Student: The target is a DUF4262 domain-containing protein from Mycolicibacterium.

Target sequence: MCWICDHPEATRQDYLDLLREKTFKRGWAVHYVEHARRPFGYTIGLSEAGLPELLITGLPPLMTSKLLNTVAEYMVDESKPSPGDTITLPDDWFAEFIEVSEPTAHLGFAVELCGRDIRALQVVWYDRHGHSPWCSEFNRGGPRQPVLGLRASPESA

Starting minibinder: DDDDEKYVYINALFIDKDGENIIEYMVKVYVDENGKLPSIEEFISIANEIGSRYTDSPFEKPFLTKSGILIITSESGETIIFFL

Predicted complex (target, then binder):
Amino acid sequence: MCWICDHPEATRQDYLDLLREKTFKRGWAVHYVEHARRPFGYTIGLSEAGLPELLITGLPPLMTSKLLNTVAEYMVDESKPSPGDTITLPDDWFAEFIEVSEPTAHLGFAVELCGRDIRALQVVWYDRHGHSPWCSEFNRGGPRQPVLGLRASPESA
Amino acid sequence: DDDDEKYVYINALFIDKDGENIIEYMVKVYVDENGKLPSIEEFISIANEIGSRYTDSPFEKPFLTKSGILIITSESGETIIFFL
Repeated sequence: MCWICDHPEATRQDYLDLLREKTFKRGWAVHYVEHARRPFGYTIGLSEAGLPELLITGLPPLMTSKLLNTVAEYMVDESKPSPGDTITLPDDWFAEFIEVSEPTAHLGFAVELCGRDIRALQVVWYDRHGHSPWCSEFNRGGPRQPVLGLRASPESA
Repeated sequence: DDDDEKYVYINALFIDKDGENIIEYMVKVYVDENGKLPSIEEFISIANEIGSRYTDSPFEKPFLTKSGILIITSESGETIIFFL
């Protein structure tokens, strides 16, 4: 049955509720922004469980989805990380969490579906040689990983 | 080029059949001299171009609301939404 066909004058909120029903089967979905300059992905729905949403920049869609799902499962099943925490992920990925400074500026559909009162952690991945994006040797000087907040453990002044 | 073709960018979402992955696109869509969007058939063609990356199932079932949300569904349950 096509709900939208039965509600031709449906409000925007009615469509958002339908989208939520379609996408939140396991508690979250991964939303990837493909358009140009700085592709990135984030979760939608973790905030409904009182958890921060998760975000990754600088990786293609499949890898972004894989890592975000892995971290989301860890948060739901084990422990919520704090900014500054690190994690070892499958296939020897290493990552560090930071608080996203303005999550409503980046996680547009999470705001649409879950409200403006959300928090987000960026999963800041390290390259295969163990360098963080704050290190000049990251990706051997190649592509950068945009970081959308302040590192939780900045060098003390 | 010399043709001064008019176009707009349309925000579009692909949602996989399980609803676990959403991919957001900005799609260049050519409009007529008055800025009128093309037919639903053109959007079905665009939806199949996007969807062919993820499924062999054709996108065939359009639904357009008066608010300008166009939803096109594949036989296997994938969804593409255009925000017109």

Tutor: All structures and binding outcomes here are computed rather than measured.

Student: Is G19D with E20D and N21D something I'd regret ordering?

Tutor: Probably; predicted binding gets far worse. In the starting binder, loop residue Glu20 forms a salt bridge with target Arg26 and a backbone hydrogen bond with target Val30, while Asn21 hydrogen-bonds to target Ser65. The variant has no reliable pose. Three adjacent aspartates may repel each other and distort the loop.

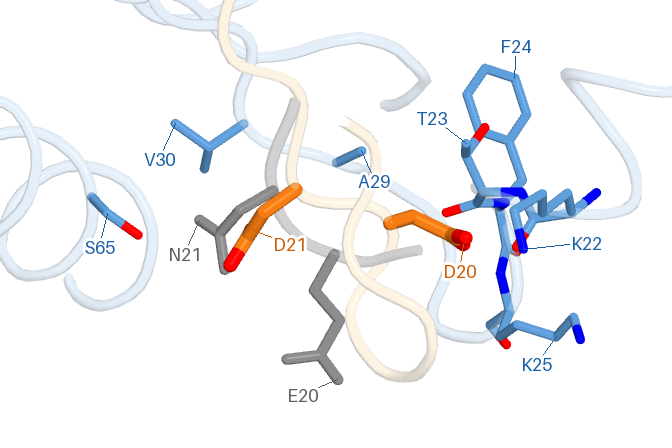
E20D and N21D are laid onto the earlier pose near target Lys22, Val30 and Ser65, with old side chains gray, new ones orange and target residues blue. Dashes in these pictures mark polar contacts in a single prediction; the text follows the consensus of the predictions, so the two can differ.

Student: How do L13F and I15K change affinity?

Tutor: They lower predicted affinity. On the binder's first strand, Phe13 keeps leucine's contact with target Phe109 and adds target His31. But Lys15, replacing an isoleucine with no stable contact, puts a positive charge near target Lys22. That repulsion may outweigh the added packing.

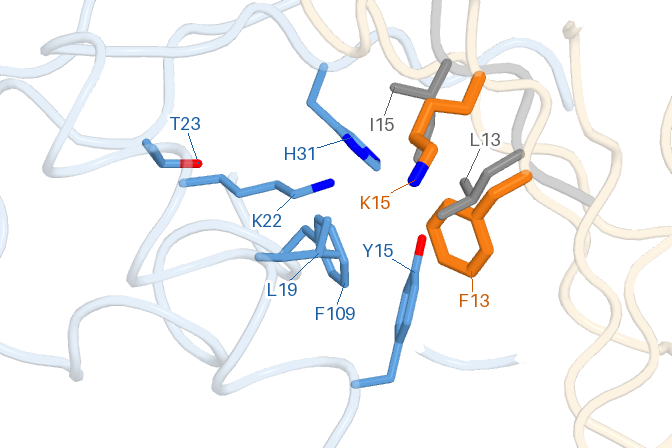
L13F and I15K are shown with target Lys22, His31 and Phe109.

Student: Would I22V, E24Q and F63V be a step backward?

Tutor: Yes, modelled binding worsens. The binder's second strand still pairs with the target's backbone, but Gln24 loses glutamate's hydrogen bond and packing with target His35. Binder position 63 also trades target Cys5 for Ile4. The lost histidine contact is a plausible cause, though no swap is isolated.

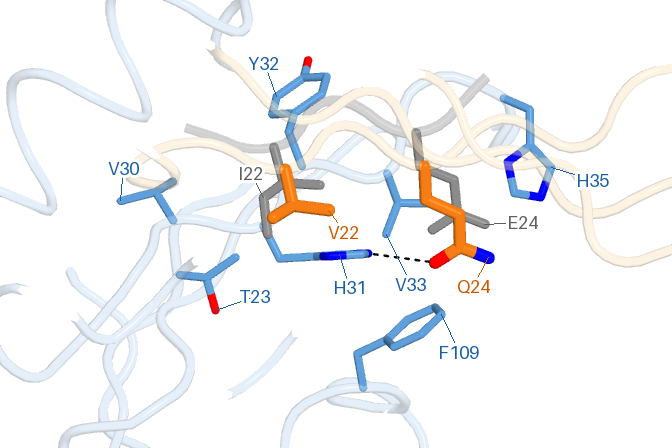
E24Q and I22V appear beside target His31, Tyr32 and His35.

Student: Quick question: does N11L make it bind better?

Tutor: Yes, predicted binding goes up, and this becomes the running best. Asn11, on the binder's first strand, has no stable partner, whereas leucine grazes target Phe109. A nonpolar side chain may suit that aromatic neighbour, although so light a contact explains little.

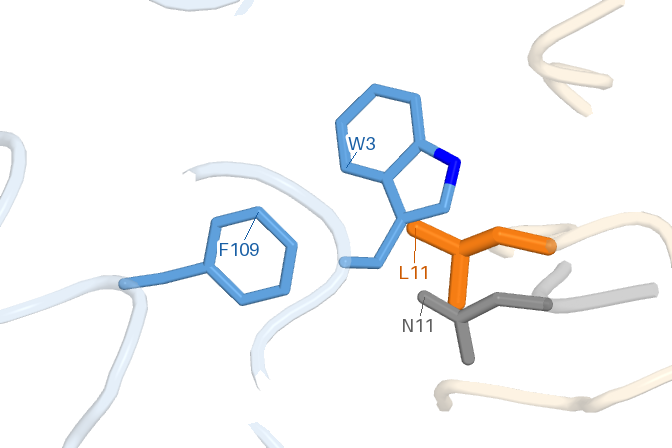
N11L is shown with target Trp3 and Phe109.

Student: Would adding I15L and I23M compromise the binder's hold?

Tutor: Yes, severely, the prediction says. In the running best, Ile15 rests against target Lys22 and Ile23 against target Tyr32; the variant finds no convincing pose. Isoleucine branches close to the backbone and favors strands, so its shape may matter as well as its hydrophobicity.

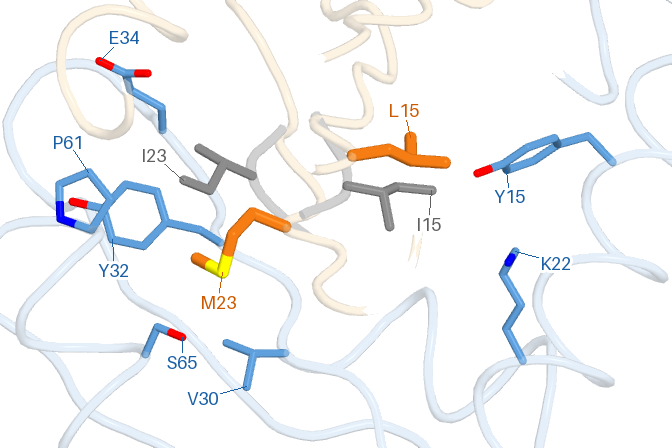
I23M and I15L appear with target Lys22, Tyr32 and Glu34.

Student: Would I regret ordering L13I, I22Y and E24Q together?

Tutor: Probably; computed binding is much worse. Binder Tyr22 exchanges target Leu19 and Thr23 for Ala29 and Phe109, and binder positions 13 and 83 both lose target Tyr15. Binder Gln24 keeps both histidine hydrogen bonds this time, so rearranged packing seems the likelier cause.

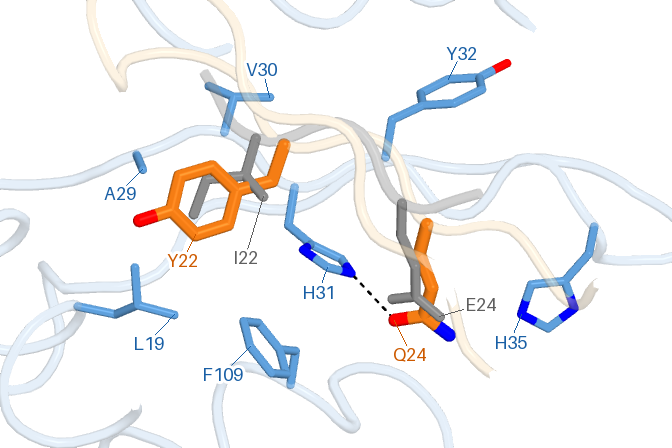
I22Y and E24Q are drawn with target Ala29, His31, His35 and Phe109.

Student: What does G19Q do to affinity?

Tutor: It is predicted to lower it sharply. Binder Gly19 brushes target Lys22, Thr23 and Ala29; glutamine brushes only Lys22. The binder shifts, and its Glu20 loses the backbone bond to target Val30. This loop may need glycine's small size or unusual backbone freedom.

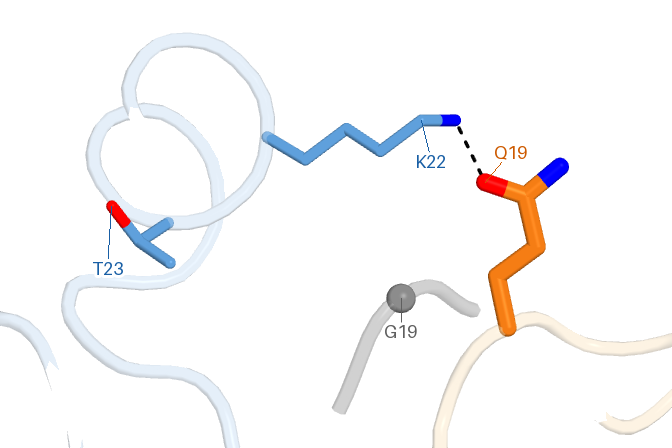
G19Q is shown near target Lys22 and Thr23.

Student: Would E20Y with Y54Q set the binder back?

Tutor: No, it's a predicted step forward, and both swaps join the running best. Binder Tyr20 gives up the salt bridge with target Arg26 but still lies against it and adds a backbone hydrogen bond to it. Aromatic rings often stack well on arginine's flat charged group. In the binder's helix, Gln54 loses tyrosine's faint contact with target Pro61. Either swap could contribute.

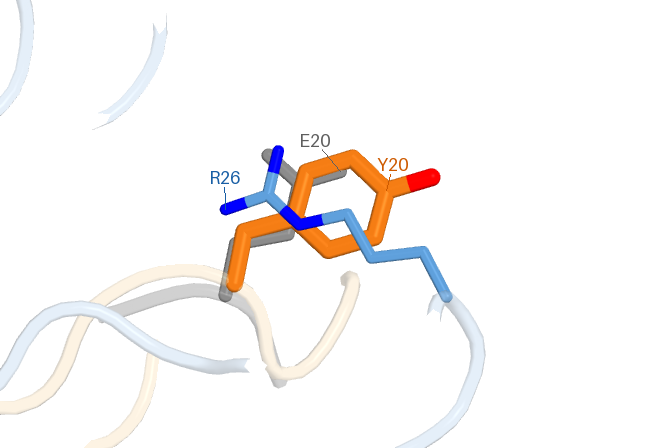
E20Y appears beside target Arg26.

Student: Do L13Y, N21R and L37V improve binding?

Tutor: No, the variant is expected to bind worse. Binder Asn21 hydrogen-bonds to Ser65 and Asn69 on a target helix; arginine loses both bonds and leans on target Leu62, perhaps because it is too long. Binder Tyr13 meets target His31, while binder position 37 has no lasting contact either way.

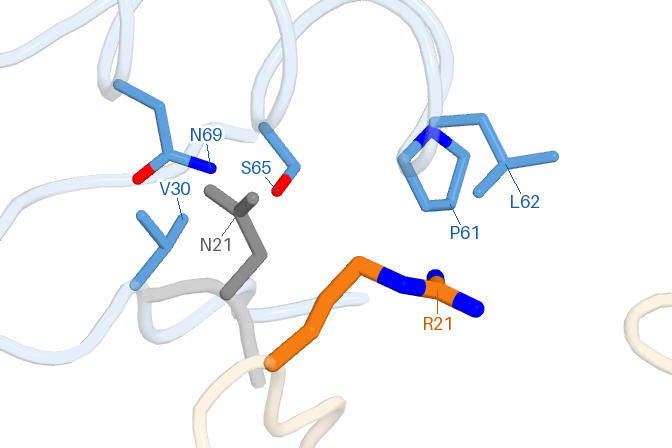
N21R is shown with target Leu62, Ser65 and Asn69.

Student: Is E24Y likely to loosen the hold?

Tutor: Yes, the modelled hold weakens greatly. Binder Glu24 hydrogen-bonds to target His31 and His35, touches target Val33, and pairs its backbone with target Tyr32 and Glu34. With tyrosine, no dependable pose emerges. A bulky ring presumably cannot replace a carboxylate that bridges the histidines.

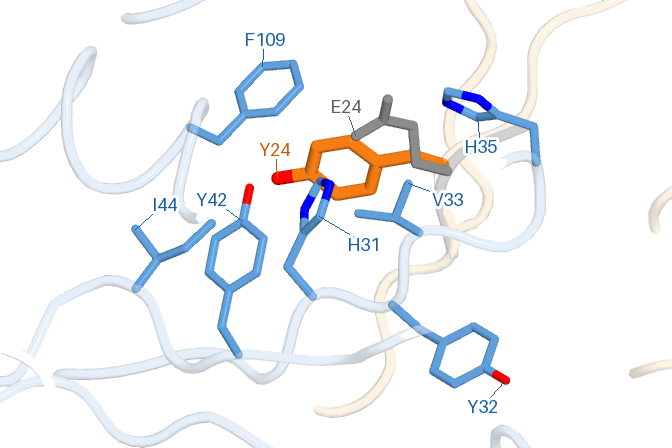
E24Y is laid onto the earlier pose among target His31, Val33 and His35.

Student: Is Y25A with F82Y and L84I an order I'd regret?

Tutor: Probably; predicted binding falls a long way. Binder Ala25 touches target Glu34 as tyrosine does, but the pose moves and binder Glu24 loses target Val33. Binder positions 82 and 84 have no stable contacts before or after. Removing the ring may leave the strand less supported, though the contacts hardly explain so large a drop.

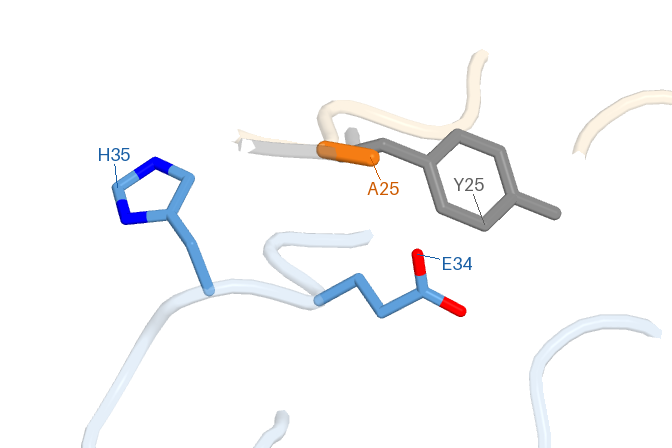
Y25A appears with target Glu34 and His35.

Student: How do Y25R, M26E and I69L affect affinity?

Tutor: They raise predicted affinity, and all three enter the running best. Binder Arg25 keeps the packing against target Glu34 and adds a salt bridge, while Glu26, like methionine, rests on target His35. On the binder's fourth strand, Ile69 only grazes target Tyr15, but leucine settles against target Thr11, Asp14 and Tyr15. The pose shifts, with binder Leu11 reaching target Trp3 and binder Thr65 hydrogen-bonding to target Asp14. Charge pairing and a closer fit to the helix may both help.

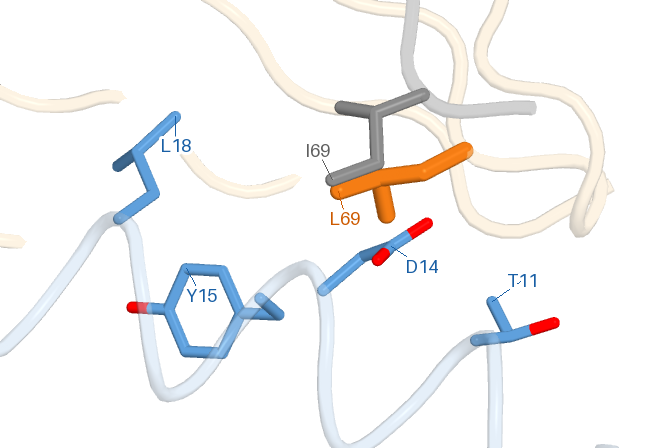
I69L is shown with target Thr11, Asp14, Tyr15 and Leu18.

Student: Would I23R, L69H and F83Y be a step backward?

Tutor: Yes, a large one in the prediction. Binder Phe83 nestles among target Trp3, His7, Thr11, Tyr15 and Phe109; tyrosine leaves them and hydrogen-bonds to target Glu112. Binder His69 trades leucine's contacts for target Arg12, and the pose changes. Binder Arg23 gains a salt bridge with target Glu34, but that apparently cannot repay the packing lost with these more polar side chains.

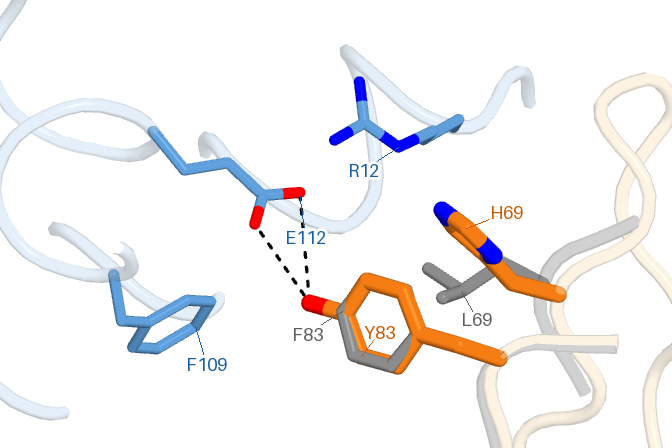
F83Y and L69H appear with target Arg12, Phe109 and Glu112, with the old binder laid onto the new pose.

Student: Quick one: do Y20K and S67T strengthen binding?

Tutor: No, computed binding is worse. Binder Lys20 loses the backbone hydrogen bond to target Arg26 and brings a like charge beside it. In another binder loop, Thr67 keeps serine's bond to target Asp14 but loses the backbone bond to target Thr11. Binder Phe83 also loses target Trp3 and Thr11. Either swap could be responsible.

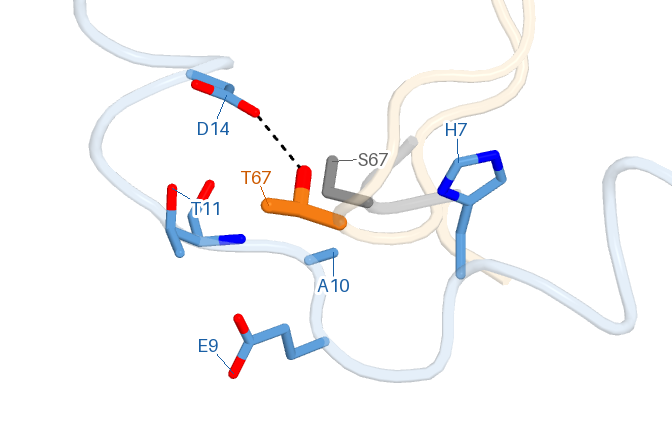
S67T is drawn with target Ala10, Thr11 and Asp14.

Student: Would I22W compromise the hold?

Tutor: Yes, it is expected to weaken. Binder Ile22 lies against target His31; tryptophan also reaches target Leu19, Ala29, Ile44, Phe109 and Leu113. However, the binder moves, and its first strand loses target Trp3, Tyr15 and Lys22. Making room for the ring seems to cost contacts elsewhere.

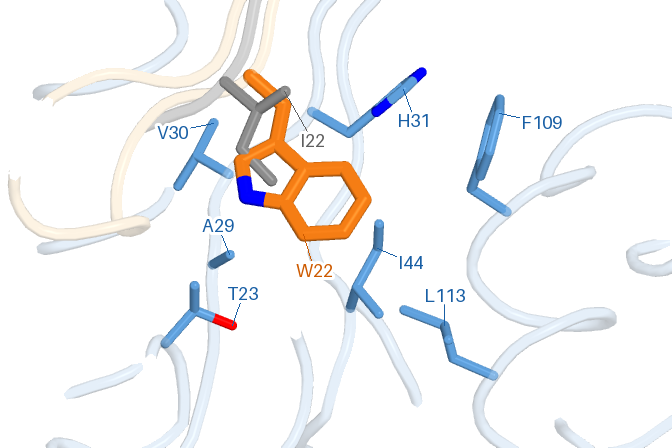
I22W appears among target His31, Ile44, Phe109 and Leu113.

Student: Would I be sorry to order E5K with E26P?

Tutor: Probably; modelled binding declines. Binder position 5 has no stable contact either way, and Pro26 still touches target His35, so the contacts don't explain it. Proline lacks a backbone NH and may disturb the binder's strand.

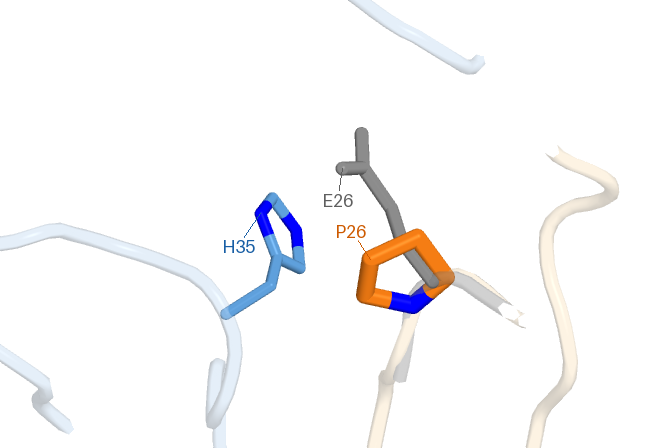
E26P is shown beside target His35.

Student: How does I22M change affinity?

Tutor: It lowers the predicted affinity. Binder Met22 keeps the backbone pairing and the contact with target His31, and adds target Leu19, but binder Thr65 no longer rests against target Asp14. Flexible methionine may brace this strand less well than isoleucine.

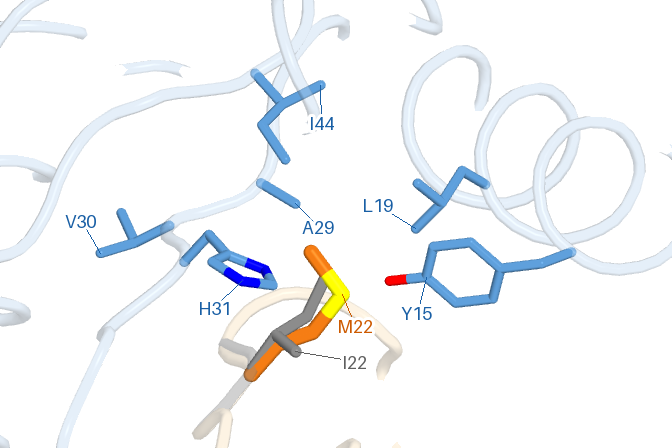
I22M is drawn with target Leu19, Val30 and His31.

Student: Which design comes out best overall?

Tutor: The one carrying N11L, E20Y, Y25R, M26E, Y54Q and I69L, which is predicted to bind far better than the start.

Final sequence: DDDDEKYVYILALFIDKDGYNIIEREVKVYVDENGKLPSIEEFISIANEIGSRQTDSPFEKPFLTKSGLLIITSESGETIIFFL

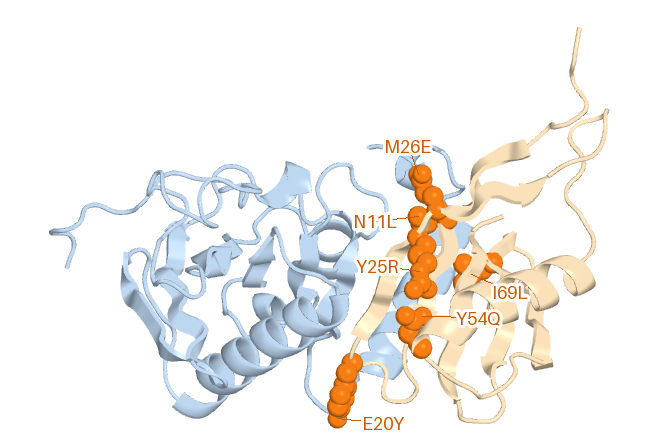
The final complex shows the target in pale blue and the binder in pale orange, with side chains that differ from the start as orange spheres.

Student: So what does this target want from a binder?

Tutor: The predictions favor a binder strand paired with the backbone of target Val30, Tyr32 and Glu34. On the binder, they favor Gly19 in the preceding loop, aromatic Tyr20 against target Arg26, short polar Asn21 toward target Ser65 and Asn69, and branched Ile22 on target His31. Binder Glu24 bridges target His31 and His35, and positive Arg25 pairs with target Glu34.

They also favor nonpolar binder residues at 11, 13, 69 and 83 around target Trp3, Tyr15 and Phe109, with the hydroxyl-bearing Thr65 and Ser67 of the binder bonding to target Asp14. Several of these preferences rest on grouped swaps, so they are less certain.

The clearest things to avoid in the binder are glutamine at 19, longer side chains at 22 and tyrosine at 24. Grouped swaps also caution against lysine near target Lys22 or Arg26, and against polar replacements for binder Leu69 and Phe83.